Mutating a two-helix minibinder against a Mediator subunit 11-like protein

The target was the mediator of RNA polymerase II transcription subunit 11-like protein from Comatulida, or possibly one domain of it: MDDSYERLQKLVSIEKDIAGIVHHAGQAVLELSKDKPIATNAENESKHFLKMLKDVENKLTEQIAYLGQVASGQPHEGSSYLLQKDALMAHHRLRYTTTKLNELQKTCAS

The starting design was a 70-residue minibinder: SPAIEALLERLERVEDEVSELRDQLEEAAEAYADDDDDDDDRAARRIALRMIRGLDRLSDNISRLRRLLR

Folding the sequences together gives this model.
Amino acid sequence: MDDSYERLQKLVSIEKDIAGIVHHAGQAVLELSKDKPIATNAENESKHFLKMLKDVENKLTEQIAYLGQVASGQPHEGSSYLLQKDALMAHHRLRYTTTKLNELQKTCAS
Amino acid sequence: SPAIEALLERLERVEDEVSELRDQLEEAAEAYADDDDDDDDRAARRIALRMIRGLDRLSDNISRLRRLLR
Repeated sequence: MDDSYERLQKLVSIEKDIAGIVHHAGQAVLELSKDKPIATNAENESKHFLKMLKDVENKLTEQIAYLGQVASGQPHEGSSYLLQKDALMAHHRLRYTTTKLNELQKTCAS
Repeated sequence: SPAIEALLERLERVEDEVSELRDQLEEAAEAYADDDDDDDDRAARRIALRMIRGLDRLSDNISRLRRLLR
């Protein structure tokens, strides 16, 4: 099995996990931005976020350590699976960007 | 490679969104610091500060990963 392909799949999976964490963090921010936040609700939301963050942080640290030691100079792209994954990621990015732009437009228009 | 470049672009976008969320949490924590007269407000501020520190670590790790992928 091609090592570049497997490593790239791990990195794409990590990016996907980070995007999910950002979404859950947004839910926690909504609670924490209320005039009267409920500590139990905020704590439950933040615990879920922090648990996911810790798991992703472990994965990130592992990849950073590996890449820093191996000093692999040339990432290799050699699989059509990456192209299919790239299309899926572009779809997620577009939906997420549209949501953020709508939020920004609402704020600016006010 | 095109695949790595696309990944780098996605990581940059996520890093920007992490920064935006961090700023929102900082604003929330500052609001609670001025009106800190009950246990729920103090707990919410503590939670926001903890999340800020986690997001800062995440942003730093994303930045390091991006540098290594270039």

The site was a long, mostly helical surface. A hydrophobic strip ran from the target's Leu11 and Ile64 at one end, through Ile18, Phe49 and Leu53, to Val29, Leu32 and the loop residue Pro37 at the other, with the acidic Glu15, Glu43 and Glu57 along the way. Both binder helices lay against it.

All structures and binding effects described here were computed, and none was measured. Each design was made from, and compared with, the best one so far, called the template. Mutations always refer to the binder.

Design 1 combined E9K, L21Y, I47H and L58Y, and gave a large predicted loss. No reliable binding pose emerged. In the template, the binder's Glu9 had no steady contact, but Leu21 lay against the target's Val22 and Ala25, Ile47 against its Leu32, Ala42 and Glu43, and Leu58 against its Ile18 and Leu53. Larger or more polar rings may have fitted these largely nonpolar spots badly, though no single mutation could be blamed.

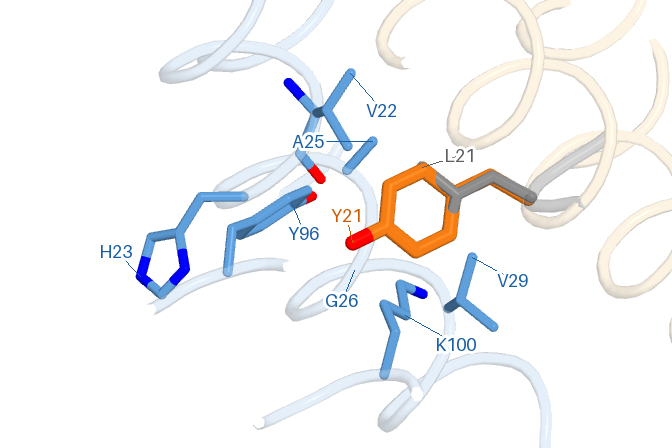
L21Y laid onto the template's pose near the target's Val22, Ala25 and Val29, with the old side chain gray, the new one orange and target residues blue. Only one of the repeated predictions is pictured each time, with dashes for its possible hydrogen bonds; the text goes by what most predictions agree on, which may be fewer bonds.

Design 2, with A3L and L55Y, was a much poorer predicted binder. It too lacked a dependable pose. The binder's Ala3, at the start of helix 1, had touched the target's Leu8, while Leu55 on helix 2 had rested on the target's Phe49. Both replacements added bulk, and either could have kept the helices from seating.

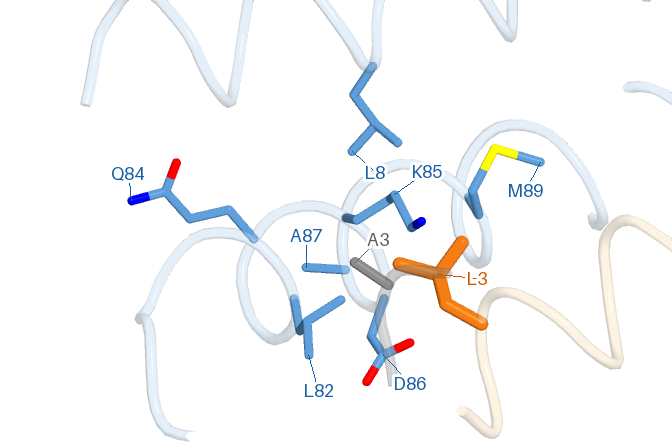
A3L near the target's Leu8.

Design 3 carried A43R alone, and predicted binding was unchanged. On helix 2, Ala43 had only grazed the target's Ala39, whereas the arginine formed a salt bridge with the target's Glu43. Exposed charge pairs often yield little, because both partners give up favorable contact with water. The mutation was not kept.

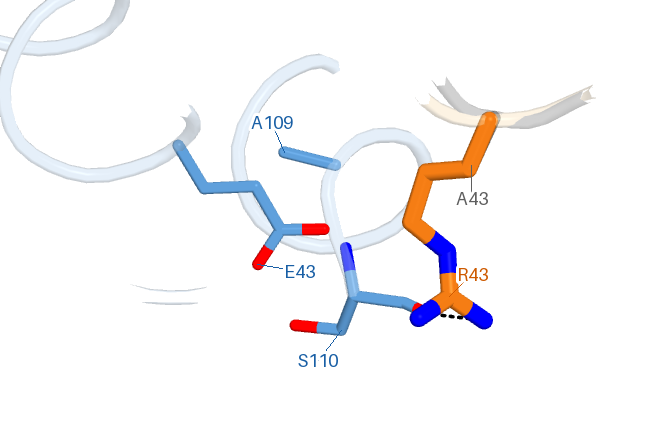
A43R by the target's Glu43, with the old binder laid onto the new pose.

Design 4 introduced R50E, which was predicted to improve binding. This helix 2 position leaned on the target's Leu50 both before and after, so the contacts did not explain the gain. Reversing the charge might have altered longer-range electrostatics or interactions within the binder. This design became the template.

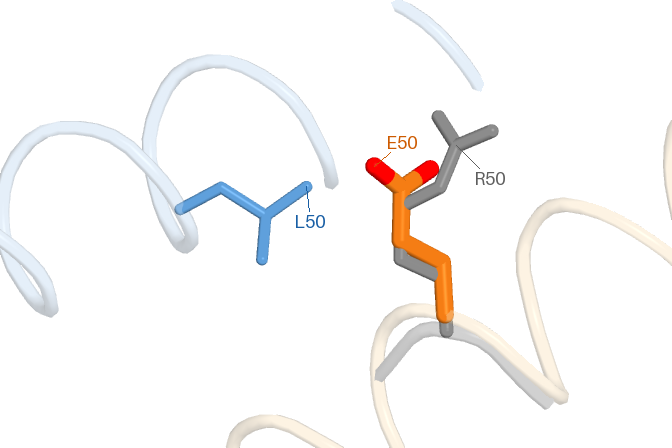
R50E beside the target's Leu50.

Design 5 paired L25F with A43R and brought a predicted gain. On helix 1, Leu25 had reached only the target's Val29, but phenylalanine spread across its Ala25, Ala28, Val29 and Leu32. The binder's Arg43 again paired with the target's Glu43 and also lay against its Ala39. The pose shifted, bringing the binder's Leu58 onto the target's Ile21 and easing Val14 away from the target's Ile18.

Since A43R alone had made no difference on the earlier template, the phenylalanine was the likelier source of the gain, although it was never tested by itself. Small target alanines can leave a shallow hollow that suits a flat ring. Both mutations were carried forward.

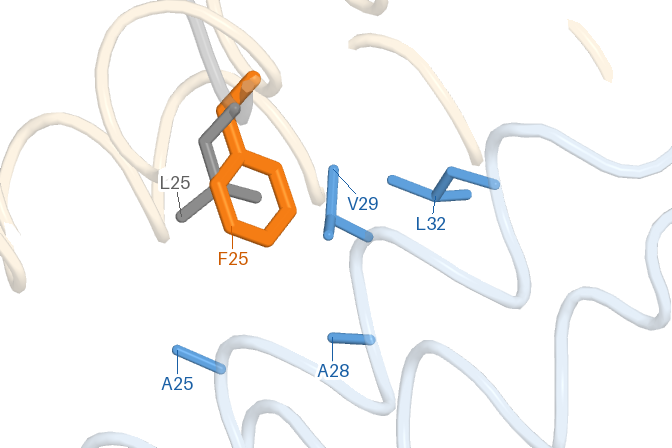
L25F among the target's Ala25, Ala28, Val29 and Leu32.

Design 6 made the mutations L7Y, Q24V, R64F and L65E, and predicted binding was sharply reduced. The binder's Tyr7 gained a hydrogen bond to the backbone of the target's Leu11, and Val24 settled on the target's Val29. Phe64 touched the target's Ile64, where arginine had contacted its Leu60 and hydrogen-bonded to its Thr61. The binder's Leu65 had spanned the target's Leu11, Glu15 and Leu60, but glutamate retained only Leu60. Placing a charge among leucines and near another acid was a plausible cost, though it was not isolated.

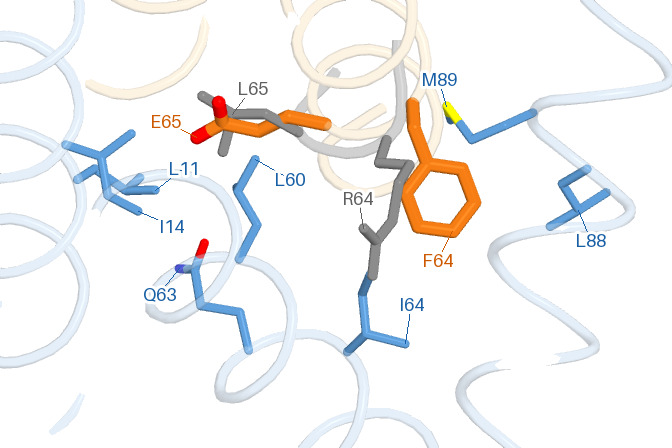
L65E and R64F near the target's Leu11, Leu60 and Ile64, with the old binder laid onto the new pose.

Design 7 tested A28I and left predicted binding about the same. Ala28 on helix 1 had made no steady contact, and isoleucine reached the target's Leu32. Meanwhile the binder's Tyr32 lost its hydrogen bond to that leucine's backbone, so one interaction may have offset the other. The template was retained.

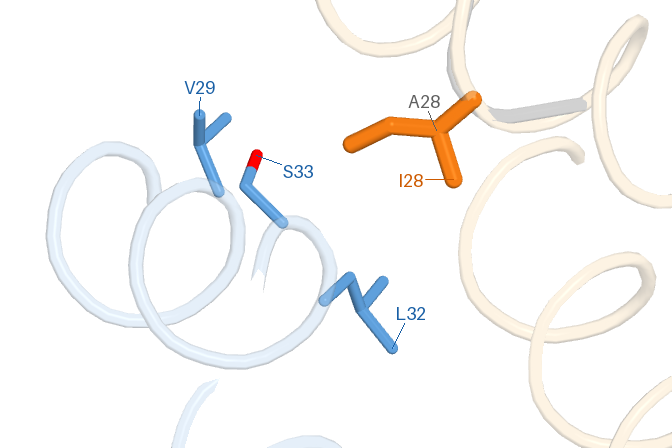
A28I near the target's Val29, Leu32 and Ser33, with the old binder laid onto the new pose.

In design 8, A31R produced no real change in predicted binding. The alanine, late in helix 1, had no steady partner, while arginine hydrogen-bonded to the backbone of the target's Leu32 and Lys34. Pinning a flexible side chain at the rim of an interface may cost as much as such bonds return. It was not adopted.

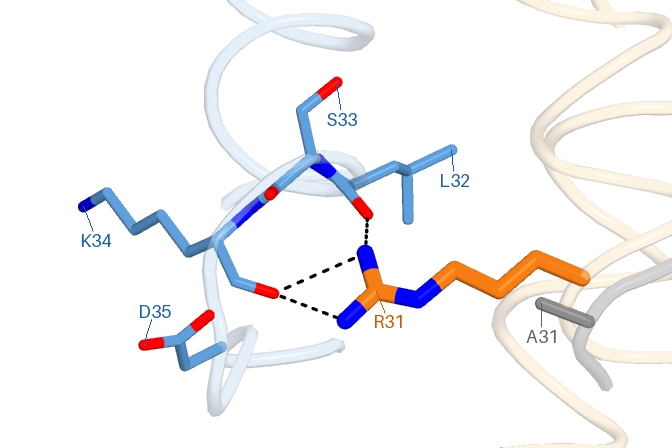
A31R beside the target's Leu32, Ser33 and Lys34.

Design 9 combined V14M, F25V, G54Y and L58E, which together were predicted to impair binding severely. The model found no trustworthy pose. The binder's Val14 and Gly54 had only skimmed the target, but Phe25 had covered the patch around the target's Val29, and Leu58 had sat against its Ile18, Ile21 and Leu53. Shrinking the ring, burying an acid and forcing tyrosine into a glycine's space were all credible causes.

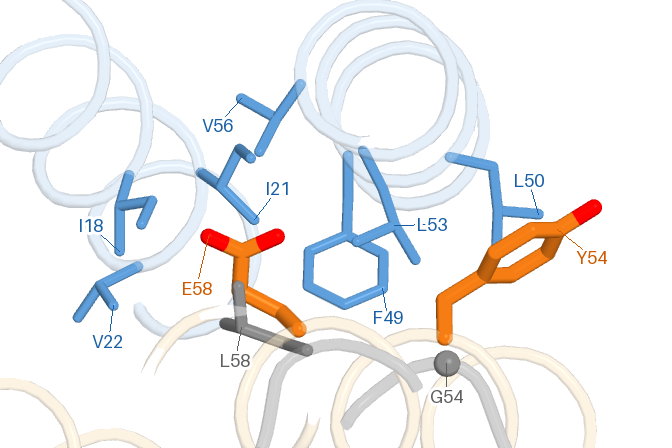
L58E and G54Y laid onto the template's pose near the target's Ile18, Ile21, Phe49 and Leu53.

Design 10 contained only F25R and showed a large predicted loss. Again the pose was uncertain, but here a single mutation was responsible. The ring's partners on the target, Ala25, Ala28, Val29 and Leu32, were all nonpolar. Arginine presumably gave up that packing while bringing a charge that none of their side chains could balance.

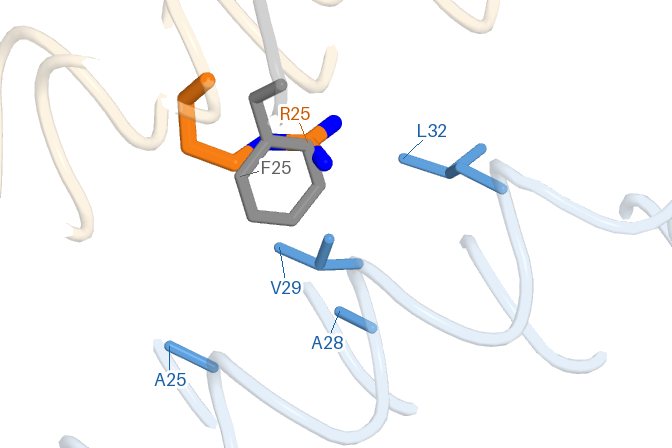
F25R by the target's Ala25, Ala28, Val29 and Leu32.

Design 11, carrying L11K and R64L, was a poorer predicted binder. The binder's Leu11 had lain against the target's Glu15, yet lysine formed no salt bridge there, nor any steady contact. Leu64 touched the target's Leu60 and Ile64 but could not keep arginine's hydrogen bond to its Thr61. Either mutation could have caused the loss, and an opposite charge nearby had not guaranteed an ion pair.

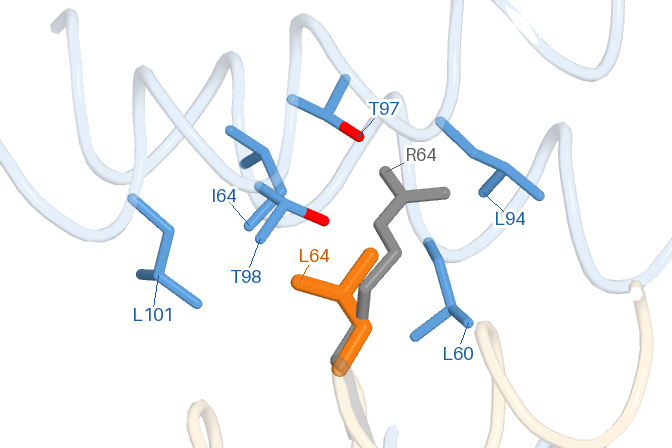
R64L near the target's Leu60 and Ile64, with the old binder laid onto the new pose.

With F25I and A44I in design 12, predicted binding was greatly reduced. Of the phenylalanine's partners, Ile25 kept only the target's Val29. On helix 2, Ile44 reached the target's Pro37 and Ala39, where alanine had just brushed its Leu32. The pose shifted, and the binder's Ile47 lost the target's Ala42. The lost ring was the likelier cause, suggesting that position 25 needed breadth as well as hydrophobicity, but A44I may have contributed.

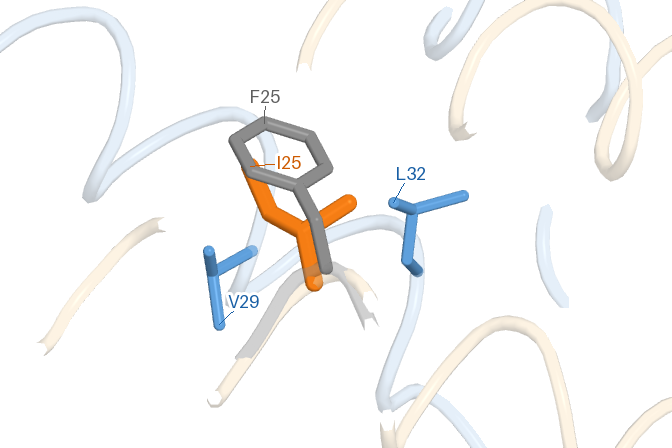
F25I near the target's Val29 and Leu32, with the old binder laid onto the new pose.

Design 13 brought together V14H, A28I, A44H and R64S, and predicted binding was improved. Where the binder's Val14 had made only glancing contact, histidine hydrogen-bonded to the target's Glu15 and lay against its Ile18 and Ala19. His44 covered the target's Leu32, Pro37 and Ala39, far more than alanine had, and Ile28 again met the target's Leu32. Ser64 gave up the arginine's contacts.

Histidine offers a flat face and polar nitrogens, which could suit spots where hydrophobic surface meets charge or solvent. A28I alone had been neutral on the same template, but the credit could not be divided among the mutations. All four entered the new template.

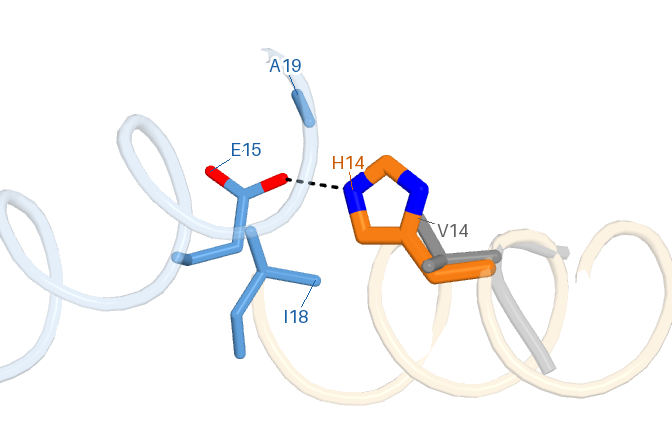
V14H beside the target's Glu15, Ile18 and Ala19, with the old binder laid onto the new pose.

Design 14 used L58V and L65V, and predicted binding was essentially unchanged. The binder's Val58 lost the target's Ile18 and Ile21, kept its Leu53 and picked up its Phe49. Val65 kept the target's Leu60 but left its Leu11, which the binder's Leu68 now touched. Rearranged packing apparently compensated for the smaller side chains. Neither mutation was kept.

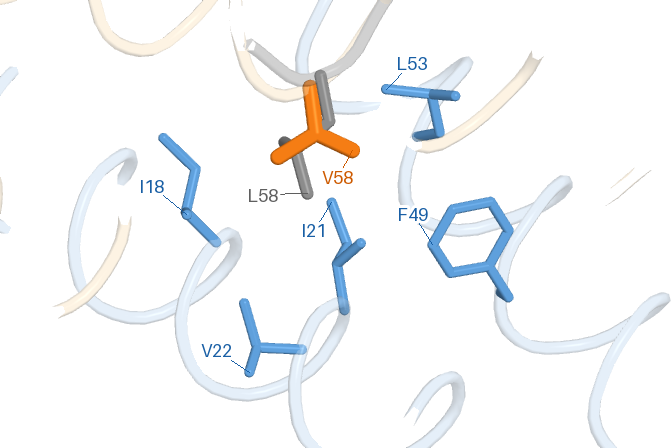
L58V among the target's Ile18, Ile21, Phe49 and Leu53.

Design 15 introduced L58F and L69Y, resulting in a predicted loss. The binder's Phe58 kept the leucine's partners and added the target's Val22 and Phe49. Tyr69, at the end of helix 2, stayed on the target's Leu11, reached its Arg7 and hydrogen-bonded to its Gln63. These richer contacts did not account for the outcome. Crowding at position 58 was one possibility, consistent with the earlier tyrosine there and the tolerated valine.

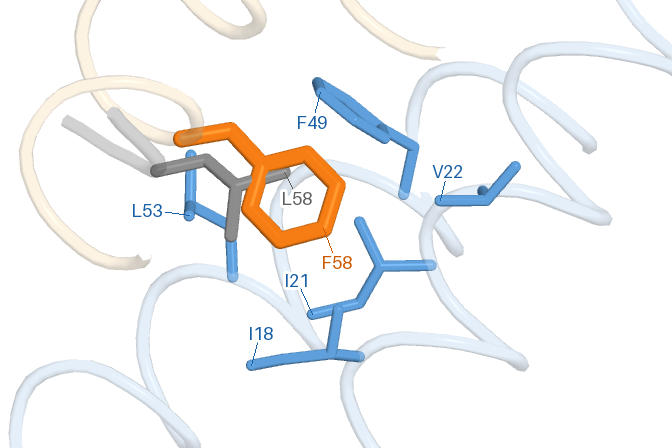
L58F among the target's Ile18, Ile21, Val22, Phe49 and Leu53.

In design 16, Y32V and L55Y were predicted to impair binding heavily. The binder's Tyr32 had lightly touched the target's Leu32 and Pro37, and valine made no steady contact. Tyr55 still met the target's Phe49, and now also pressed on its Ala25 and hydrogen-bonded to that residue's backbone. However, the binder's Phe25 lost the target's Ala28, and His44 lost the target's Leu32. Tyrosine may have wedged the surfaces apart, which would also fit design 2, although L55Y was never tested alone.

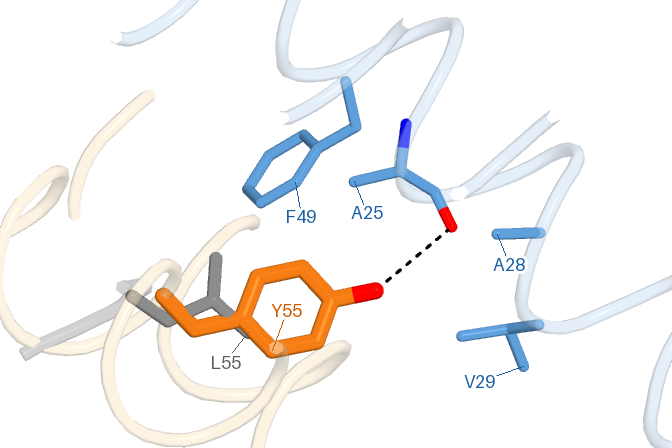
L55Y near the target's Ala25 and Phe49, with the old binder laid onto the new pose.

Design 17 carried Y32F, and predicted binding held steady. Both rings made only faint contact with the target's Leu32 and Pro37. The hydroxyl therefore seemed dispensable in this template, which stayed as it was.

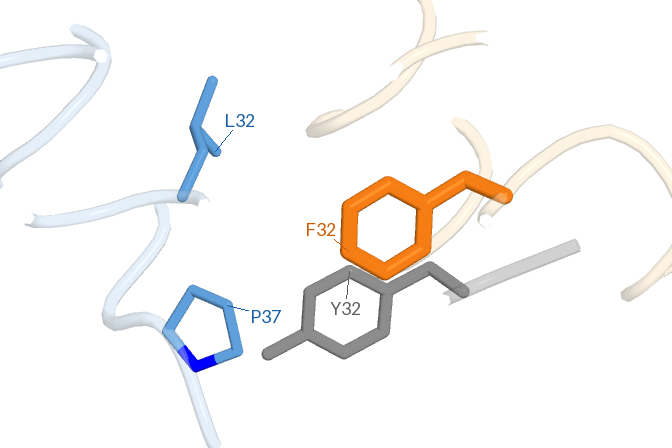
Y32F near the target's Leu32 and Pro37.

The best overall was design 13, a far better predicted binder than the start, with a confidently modelled interface. It carried V14H, L25F, A28I, A43R, A44H, R50E and R64S: SPAIEALLERLERHEDEVSELRDQFEEIAEAYADDDDDDDDRRHRRIALEMIRGLDRLSDNISSLRRLLR

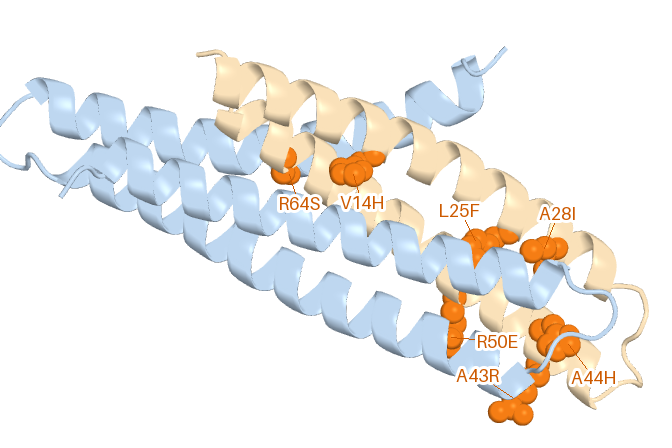
The whole final complex, with the target pale blue, the binder pale orange and the side chains that differ from the start as orange spheres.

For this target, the predictions favored a hydrophobic core with closely fitted side chains. The clearest preference was for phenylalanine at binder position 25, over the target's Ala25, Ala28, Val29 and Leu32. The modelled core also relied on the binder's Leu21, Ile47, Met51, Leu55, Leu58 and Leu65, with Leu55 facing the target's Phe49 and Leu58 its Ile18, Ile21 and Leu53. Medium-sized nonpolar residues suited these positions, and valines were tolerated at 58 and 65 together.

Around that core, the predictions favored glutamate at binder position 50 and, as part of a combined change, histidines at 14 and 44, facing the target's Glu15 and Pro37 regions respectively. They argued against arginine at 25 and, less directly, against valine or isoleucine there, acids at 58 or 65, and aromatic rings at 55 or 58. An extra salt bridge or hydrogen bond at the rim, on its own, brought no predicted gain.